# Designing an antibody Fv against a CpXC domain-containing protein

The target is a CpXC domain-containing protein from Eubacteriales.

Target sequence: MCKNCGQIHFYDRFRSTLQYSHEISKIRGLVDCGDMVVESGTIPLEEVRGEIRGYFRHEVRCTICGQRFAVWLDTSDGSGGLSPLN

Starting Fv, numbered sequentially along each chain: VH: EVQLVESGGNLVQPGGSLRLSCEVSGFTLDDYSISWVRQAPGQGLEWLSIIVGEFLINYAESVKDRFTISRPDSKNTLYLQMNSLRAEDTGTYFCARFYDEDNKLRSVWGQGTTVTVSS VL: DIQMTQSPSSLSASVGDRVTITCQASQDYYLGLNWYQQKPGKAPKLLIYGASNLPTGVSSKFSGSGSGTHFTLTISSLQPEDIATYYCQQDLAMQISFGGGTKVEIK

Predicted complex (target, then binder):
């Protein structure tokens, strides 16, 4: 697996907003340095900050190997996760 | 071995300022979230602030205008700047890491540093 | 801000008793709730995360349940080493709140 993909943990669901926040901070760092790109998102990735409340979904792609990921959280019903995409 | 060690607790007068340090070992701050939590003598736990990696910071409403969490250019040291201190800020201040390197919820806490705000 | 209300604030029970502690959140949320144990003079220790999950190395005498705004921690058979204060904690929206604590003693 490439170095970017090795940093990403998969979740069938998040058990706290801290788990989500940790992965978003990591992904934001990878996007800022150009190792990933955001392909879609409910809001700009840099606007996920402070109070994490509502529904968030981002789809990102590794610029090294092309692997895509979805990361999402809905604080109204506890749904969410981080998974690879085709 | 993962460790967190708080320092900088002291006796200060009301209205004064104090800077606490959290020195970490066995990991770097880049990949983890760290919180400050305090406990007044004989009282419960009160969360104060969190930093998640480089970018995500939040504060408890009770302290957001007076306290600042920071890690300026450091992989091992986190700070809590406390201004306009009041008697109710007296207590033991802990730093804590909630997640391990596999992103499982597993807390590691320091032993705490004591702040006394008194005339 | 989410307020966490624990009850009772203290309790006293006999060795071997089943003990139940409750925590109520002021708002609905679905990400679960954590429980911590703090023994006198020590830092807190995680017992339960996400309402009902037991971390590696924590005794199965502890169990958690609940959802929404109402959560419970159960100690199946109270022993002297369980004398501590227990806190519920939530971390919704990077806002962390602790309950007021439940002091558990042996009578």
């Amino acid at each position: 697996m490439c170095k970017n993909c090795g940093q990403i943990h998969f979740y069938d669901r998040f058990r706290s907003t801290l788990q989500y926040s940790h992965e978003i901070s990591k992904i934001r760092g990878l996007v800022d340095c150009g190792d990933m790109v955001v392909e879609s998102g409910t809001i700009p990735l840099e606007e996920v900050r402070g109070e994490i409340r509502g529904y968030f979904r981002h789809e990102v792609r590794c610029t090294i190997c092309g692997q895509r990921f979805a990361v999402w959280l809905d604080t109204s019903d506890g749904s969410g996760g981080l998974s690879p995409l085709n | 071995e993962v460790q967190l060690v708080e320092s900088g607790g002291n006796l200060v007068q009301p209205g004064g300022s104090l800077r606490l340090s959290c020195e970490v070992s066995g990991f770097t701050l880049d990949d983890y979230s760290i919180s400050w939590v305090r406990q007044a003598p004989g009282q419960g736990l009160e969360w104060l602030s969190i930093i998640v990696g480089e970018f995500l910071i939040n504060y408890a409403e009770s302290v957001k205008d007076r306290f600042t969490i920071s890690r300026p250019d450091s992989k091992n040291t986190l700070y809590l700047q406390m201004n306009s201190l009041r008697a109710e800020d007296t207590g033991t201040y802990f730093c804590a890491r909630f997640y391990d390197e596999d992103n499982k919820l597993r807390s590691v806490w320091g032993q705490g540093t004591t702040v006394t705000v008194s005339s | 801000d989410i307020q966490m209300t624990q009850s009772p604030s203290s309790l006293s029970a006999s060795v071997g008793d089943r003990v139940t502690i409750t925590c109520q959140a002021s708002q609905d949320y679905y990400l679960g709730l954590n429980w911590y144990q703090q023994k006198p003079g020590k830092a807190p220790k995680l017992l339960i995360y996400g309402a009902s999950n037991l971390p590696t190395g924590v005794s199965s005498k502890f169990s958690g349940s609940g959802s929404g705004t109402h959560f419970t921690l159960t100690i199946s058979s109270l022993q002297p080493e369980d004398i501590a204060t227990y806190y519920c904690q939530q971390d919704l929206a990077m806002q962390i709140s602790f309950g007021g604590g439940t002091k558990v003693e042996i009578k």

All structures and outcomes here are computed predictions, and no binding has been measured.

## Variant 1

Problem. VH Ile57, in CDR-H2, only grazes target Gly50. What does VH Ile57Thr do?

Solution. The substitution is computed to be neutral, so the starting design remains the current lead. Threonine makes the same marginal contact, suggesting that this side chain contributes little.

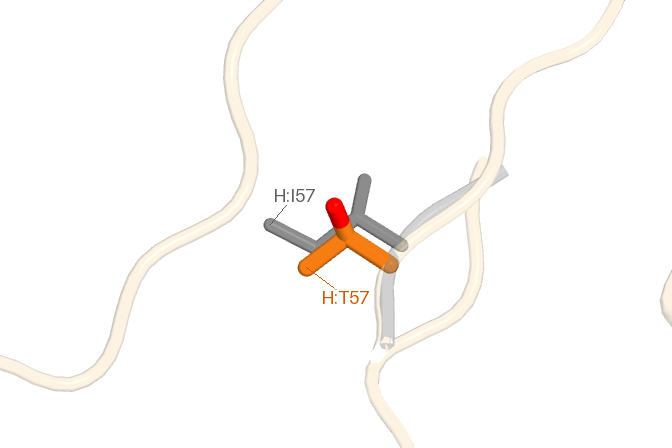
VH Ile57Thr, with the old side chain gray and the new one orange; target residues, blue in close-ups, are too distant to appear here. The close-ups each come from a single predicted structure, whose polar contacts are dashed; some don't hold up in repeat predictions, and the text doesn't count them.

## Variant 2

Problem. VL Gln27 in CDR-L1 brushes target Arg53. VL Asp91 in CDR-L3 hydrogen-bonds to target Ser16, bonds through its backbone to Thr17 and rests against Leu18. How do VL Gln27Asp and VL Asp91Gly fare together?

Solution. The pair is computed to be unfavorable and is dropped. No reliable bound arrangement emerges. Removing the well-connected aspartate is the likelier cause, though this variant cannot separate the substitutions.

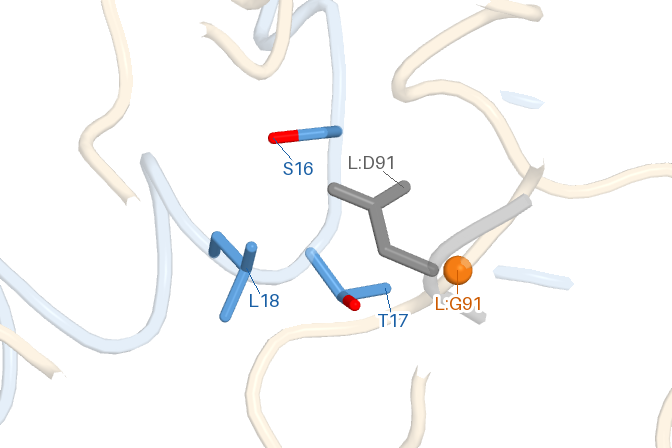
VL Asp91Gly, overlaid on the earlier design's pose, with target Ser16, Thr17 and Leu18.

## Variant 3

Problem. VH Asp102 in CDR-H3 has no consistent contact with the target. Does VH Asp102Glu matter?

Solution. The computed effect is negligible, and the current lead stands. Glutamate extends the same charge farther but finds no steady partner either. The backbone of VL Met94 loses its hydrogen bond to target Thr17 at no evident cost.

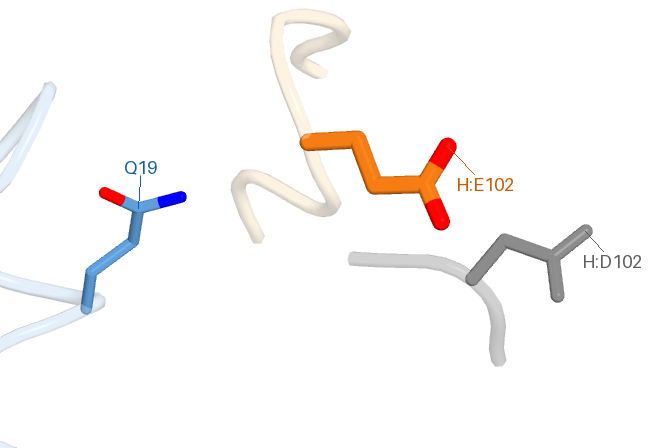
VH Asp102Glu near target Gln19, with the old binder overlaid on the new pose.

## Variant 4

Problem. VH Asn103 in CDR-H3 lies against target Tyr11 and hydrogen-bonds to it, while its backbone bonds to target Gln19. What follows from VH Asn103Thr?

Solution. It is computed to be neutral and is not kept. Threonine holds no lasting contact, and the bond from VL Met94 to target Thr17 disappears again. These interactions appear dispensable.

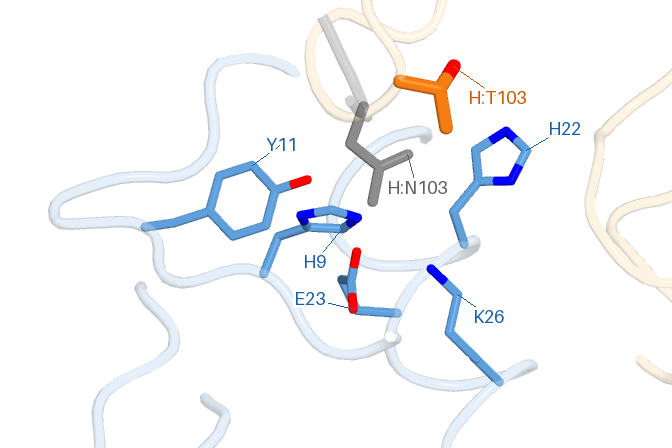
VH Asn103Thr with target His9, Tyr11, His22, Glu23 and Lys26.

## Variant 5

Problem. VL Asp91 meets target Ser16, Thr17 and Leu18, where a loop enters a helix. What happens with VL Asp91Asn, similar in shape but uncharged?

Solution. Asparagine is computed to be unfavorable, so aspartate stays. The complex is too uncertain for its contacts to be read. Charge may be the reason: the start of a helix exposes backbone NH groups and often suits a carboxylate.

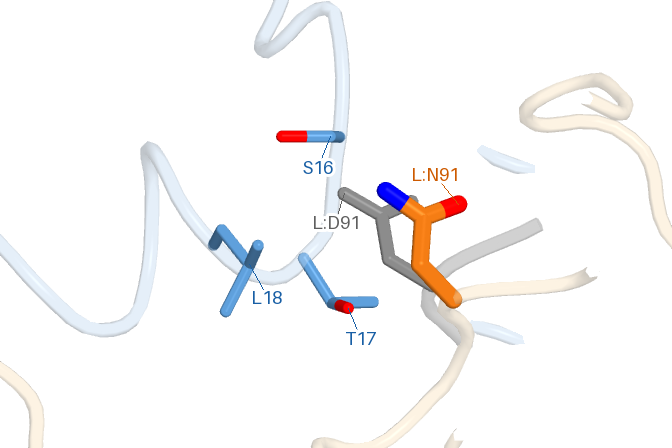
VL Asp91Asn beside target Ser16, Thr17 and Leu18.

## Variant 6

Problem. VL Asp91Ser puts a small hydroxyl side chain where aspartate engages target Ser16, Thr17 and Leu18. What is the result?

Solution. This variant is computed to be unfavorable and is discarded, again without a trustworthy placement on the target. Glycine, asparagine and serine all lack the carboxylate, which supports the inference that neutral hydrogen-bonding groups cannot replace it.

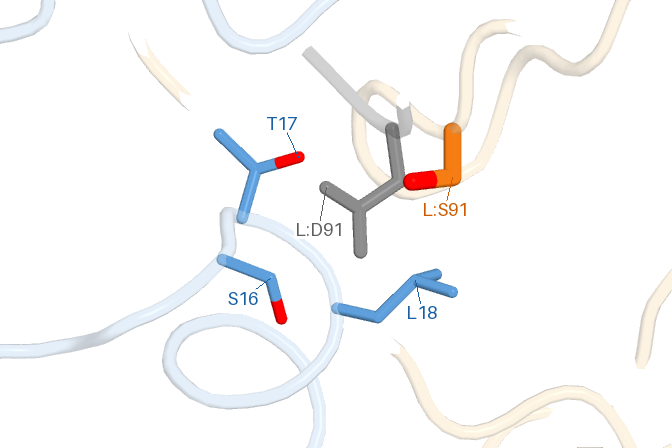
VL Asp91Ser beside target Ser16, Thr17 and Leu18.

## Variant 7

Problem. VH Val52 in CDR-H2 sits against target Ser21 and His22, with its backbone bonded to Ser25. VL Ala93 in CDR-L3 touches target Glu51 and Ile52, and its backbone bonds to Thr17 and the Ile52 backbone. What do VH Val52Ile and VL Ala93Thr do together?

Solution. They are computed to be neutral, and neither is retained. Isoleucine reproduces valine's contacts, while threonine keeps only target Glu51. VL Met94 loses target Thr17 and Ile52, but a new bond from the VL Leu92 backbone to target Thr17 may compensate.

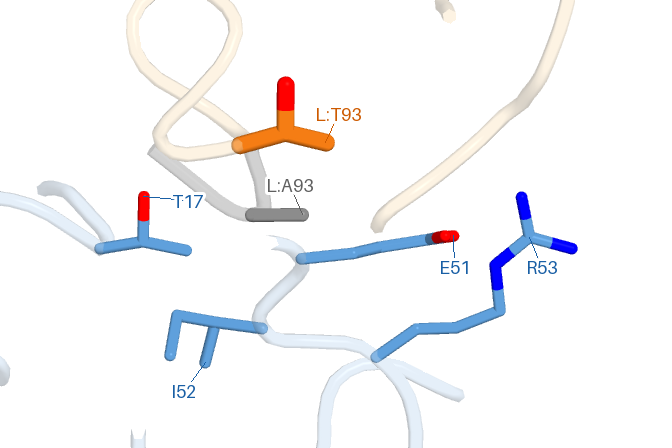
VL Ala93Thr with target Thr17, Glu51, Ile52 and Arg53.

## Variant 8

Problem. VH Asp100 in CDR-H3 has no stable partner on the target. How does VH Asp100Val compare?

Solution. Valine is computed to be favorable, and this variant becomes the current lead. It only skims target Tyr11 and His22. Meanwhile VH Asp31 loses its backbone bond to target His22, and VH Ile50 and VH Tyr99 stop packing against target Leu18 and Gln19, respectively. The contacts do not explain the gain; removing an unpaired charge near the interface is one possibility.

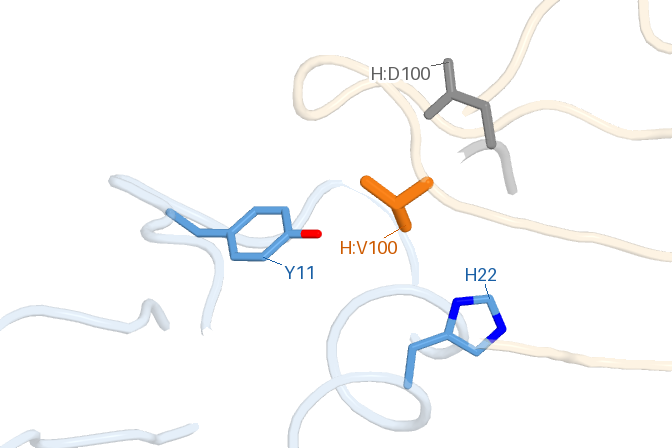
VH Asp100Val with target Tyr11 and His22.

## Variant 9

Problem. VL Gly50 in CDR-L2 lies just within reach of target Arg15. What is the effect of VL Gly50Glu?

Solution. No appreciable change is computed, so glycine stays. Glutamate lies against target Arg15 and forms a salt bridge, and VH Asp31 regains its bond to target His22. The cost of taking water away from the charges may cancel their attraction.

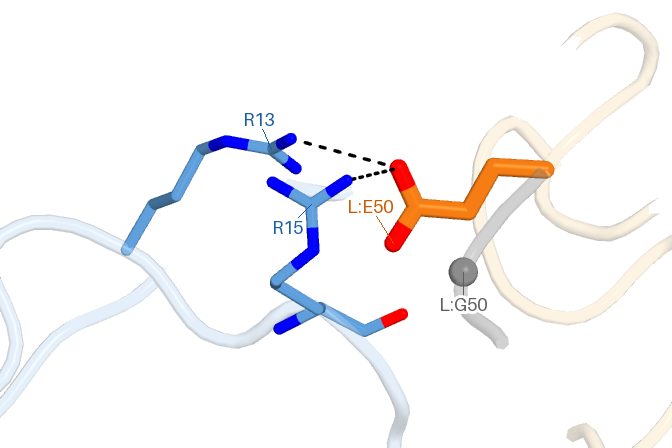
VL Gly50Glu with target Arg13 and Arg15.

## Variant 10

Problem. VL Tyr30 in CDR-L1 leans on target loop residues Ser76 and Asp77. What happens when VL Tyr30Gly removes the ring?

Solution. The outcome is computed to be neutral, leaving the current lead in place. Glycine scarcely reaches target Asp77, and packing against target Thr17 and Leu18 thins elsewhere, while VH Asn103 picks up target Arg15. Either the ring adds little or the new contacts offset its loss.

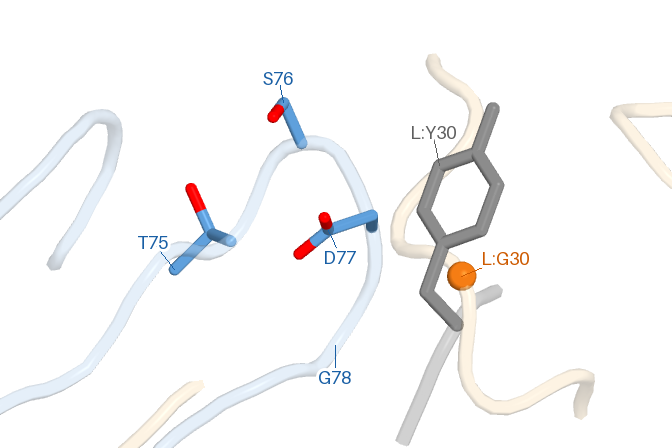
VL Tyr30Gly with target Thr75, Ser76, Asp77 and Gly78.

## Variant 11

Problem. VL Tyr30Trp enlarges the same ring beside target Ser76 and Asp77. How does it fare?

Solution. Tryptophan is also computed to be neutral and is not adopted. It bonds to the target Thr75 backbone and covers Thr75, Asp77 and Gly78, but VL Leu31 and VL Leu92 lose packing nearby. With both glycine and tryptophan tolerated, size seems unimportant here.

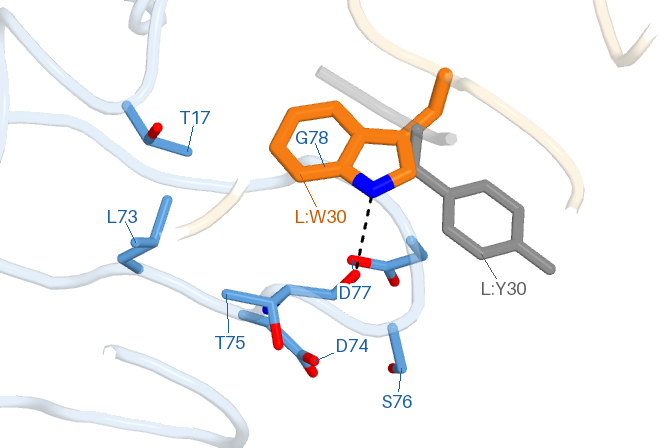
VL Tyr30Trp with target Thr17 and the stretch from Leu73 to Gly78.

## Variant 12

Problem. VH Ile57 still makes only glancing contact with target Gly50. Does VH Ile57Leu change anything?

Solution. The variant is computed to be level with the current lead, which stays. Leucine brushes target Gly50 as isoleucine and threonine do, pointing again to a permissive position.

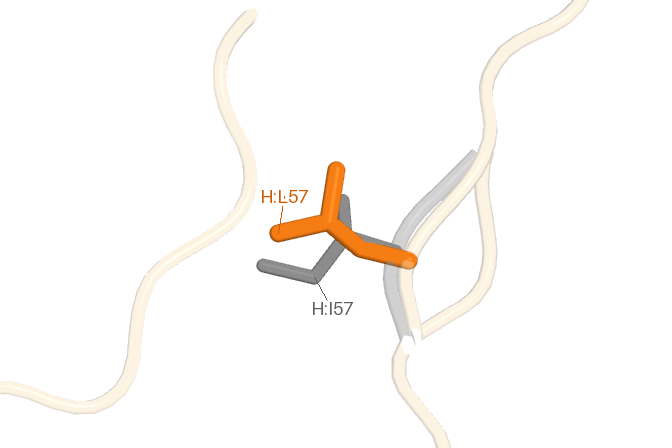
VH Ile57Leu, with no target residue near enough to draw.

## Variant 13

Problem. VL Gln27 lightly touches target Arg53. What does VL Gln27Glu do?

Solution. Its computed effect is neutral, and glutamine is kept. Glutamate forms a salt bridge with target Arg53, but such a pair, probably exposed to water at the rim, may be worth little.

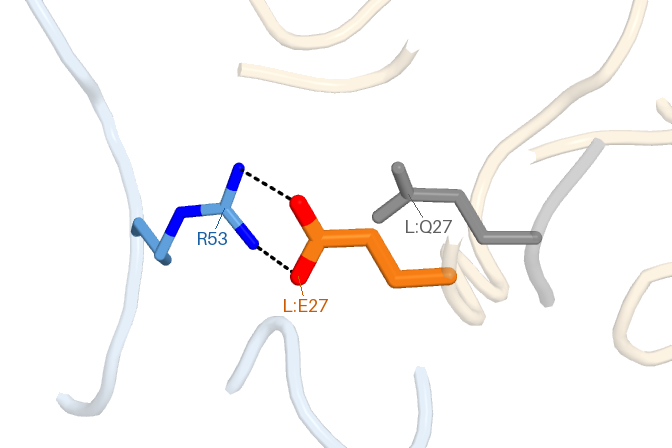
VL Gln27Glu with target Arg53.

## Variant 14

Problem. VL Leu31 in CDR-L1 now contacts target Thr17, Leu73 and Gly78, and VL Leu92 in CDR-L3 rests on target Thr75. What comes of combining VL Leu31Glu and VL Leu92Tyr?

Solution. The pair is computed to be strongly favorable and joins the current lead. Glutamate fits against target Ser16 and hydrogen-bonds to the backbone and side chain of Thr17. Tyrosine preserves the packing on target Thr75 and bonds to its backbone.

Elsewhere, VH Ile57 pairs backbones with target Gly50, and VL Tyr30 bonds to the target Ser76 backbone, although VH Phe98 leaves target Leu18 and VL Asp1 approaches the like-charged target Glu51. Satisfying polar groups that leucine side chains cannot bond to plausibly explains the gain, but neither substitution can be credited alone.

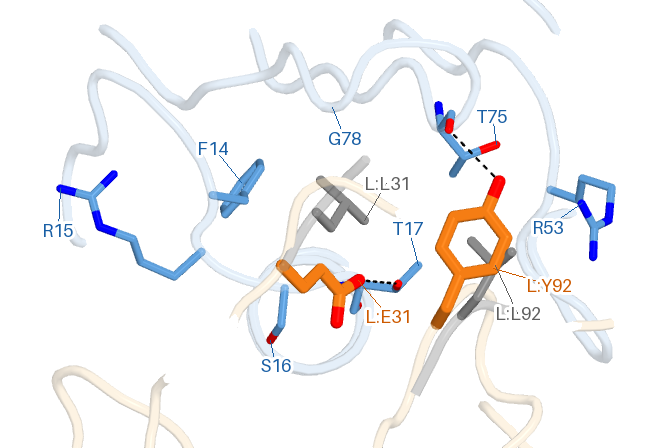
VL Leu31Glu and VL Leu92Tyr, with target residues including Ser16, Thr17, Thr75 and Gly78.

## Variant 15

Problem. VL Met94 in CDR-L3 touches Ser21 on the target helix and Ile52 in a target loop. How does VL Met94Leu compare?

Solution. Leucine is computed to be favorable and is carried forward. It keeps those contacts and adds target Leu18. VH Leu56 trades target Ser25 for Ile52, VH Asn58 bonds to the target Glu51 backbone, and VL Asp1 forms a salt bridge with target Arg53. The branched, less flexible side chain probably fits this hydrophobic patch better.

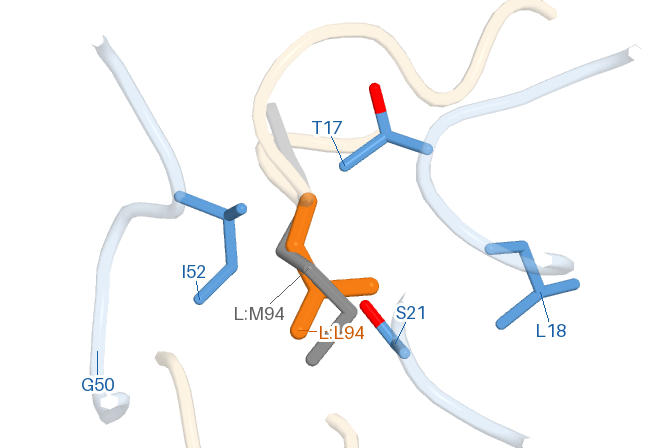
VL Met94Leu with target Thr17, Leu18, Ser21, Gly50 and Ile52.

## Variant 16

Problem. VL Gly32 in CDR-L1 makes slight contact with target Arg15. What follows from VL Gly32Thr?

Solution. The substitution is computed to be neutral and is left out. Threonine's backbone bonds to that of target Arg15, and VL Asp91 gains bonds to the backbone of target Thr17 and Leu18. These additions do not explain the flat outcome; perhaps the loop pays a conformational cost for losing glycine.

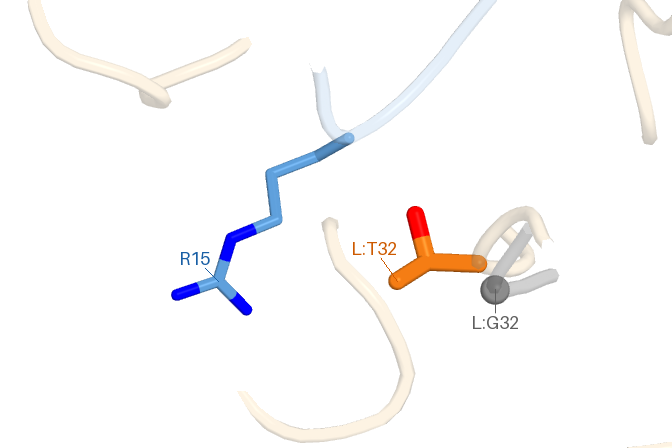
VL Gly32Thr with target Arg15.

## Variant 17

Problem. VH Asn58 in CDR-H2 lies against target Gly50 and hydrogen-bonds to the Glu51 backbone. What does VH Asn58His do?

Solution. Histidine is computed to be strongly unfavorable, so asparagine stays. The ring keeps the old contacts and adds packing on target Glu51. Among other shifts, VH Leu56 loses target Ile52, VL Asp1 loses its bridge to target Arg53, and VL Glu31 exchanges packing on target Ser16 for a bridge to Arg15. The local contacts do not account for so large a penalty; the bulkier ring may disturb how the Fv sits against this loop.

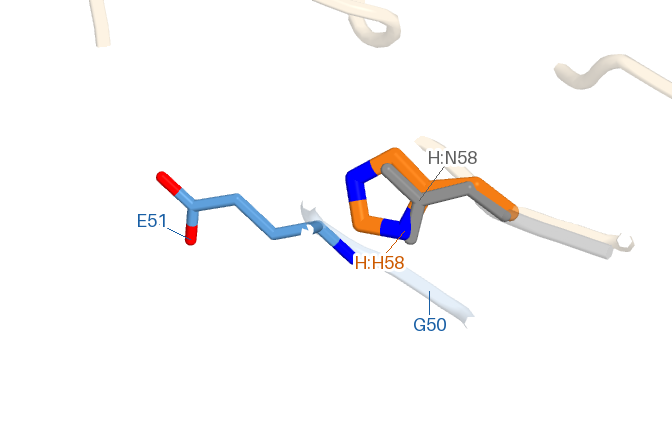
VH Asn58His with target Gly50 and Glu51.

## The resulting design and what the predictions favor

The best design is variant 15, carrying VH Asp100Val, VL Leu31Glu, VL Leu92Tyr and VL Met94Leu. It is computed to be far more favorable than the start, and its interface is predicted with confidence.

Final sequence: VH: EVQLVESGGNLVQPGGSLRLSCEVSGFTLDDYSISWVRQAPGQGLEWLSIIVGEFLINYAESVKDRFTISRPDSKNTLYLQMNSLRAEDTGTYFCARFYVEDNKLRSVWGQGTTVTVSS VL: DIQMTQSPSSLSASVGDRVTITCQASQDYYEGLNWYQQKPGKAPKLLIYGASNLPTGVSSKFSGSGSGTHFTLTISSLQPEDIATYYCQQDYALQISFGGGTKVEIK

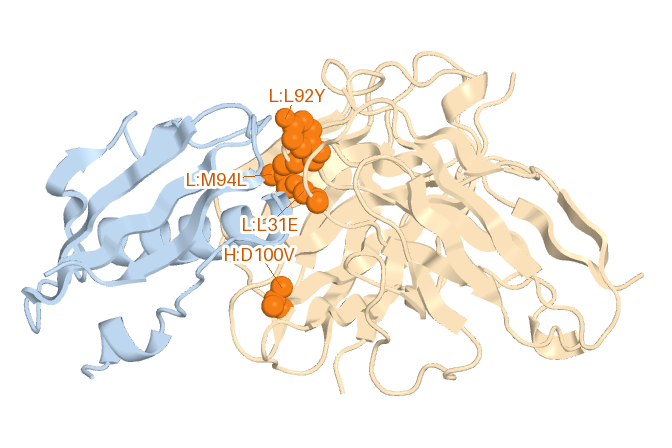
The final complex, with the target pale blue, the binder pale orange and side chains that differ from the start as orange spheres.

The predictions favor a binder centered on target Ser16, Thr17 and Leu18, at the start of a helix. They favor aspartate at VL 91, although its bond to target Ser16 is absent from the final model. Glutamate at VL 31 and tyrosine at VL 92 are favored as a pair, supplying hydrogen bonds to target Thr17 and Thr75. Leucine is preferred to methionine at VL 94, spanning target Leu18, Ser21 and Ile52, and valine to an unpaired aspartate at VH 100.

In the modelled complex, hydrophobic VH Val52, VH Phe55 and VH Leu56 line the helix. The target loop from Gly50 to Ile52 is held by compact, polar VH Asn58 and the backbones of VH Ile57 and VL Ala93.

The predictions argue against asparagine, serine and probably glycine at VL 91, and strongly against histidine at VH 58. They show no net gain from added salt bridges at VL 27 or VL 50, or from the substitutions tried at VL 30, VL 32, VH 57, VH 102 and VH 103.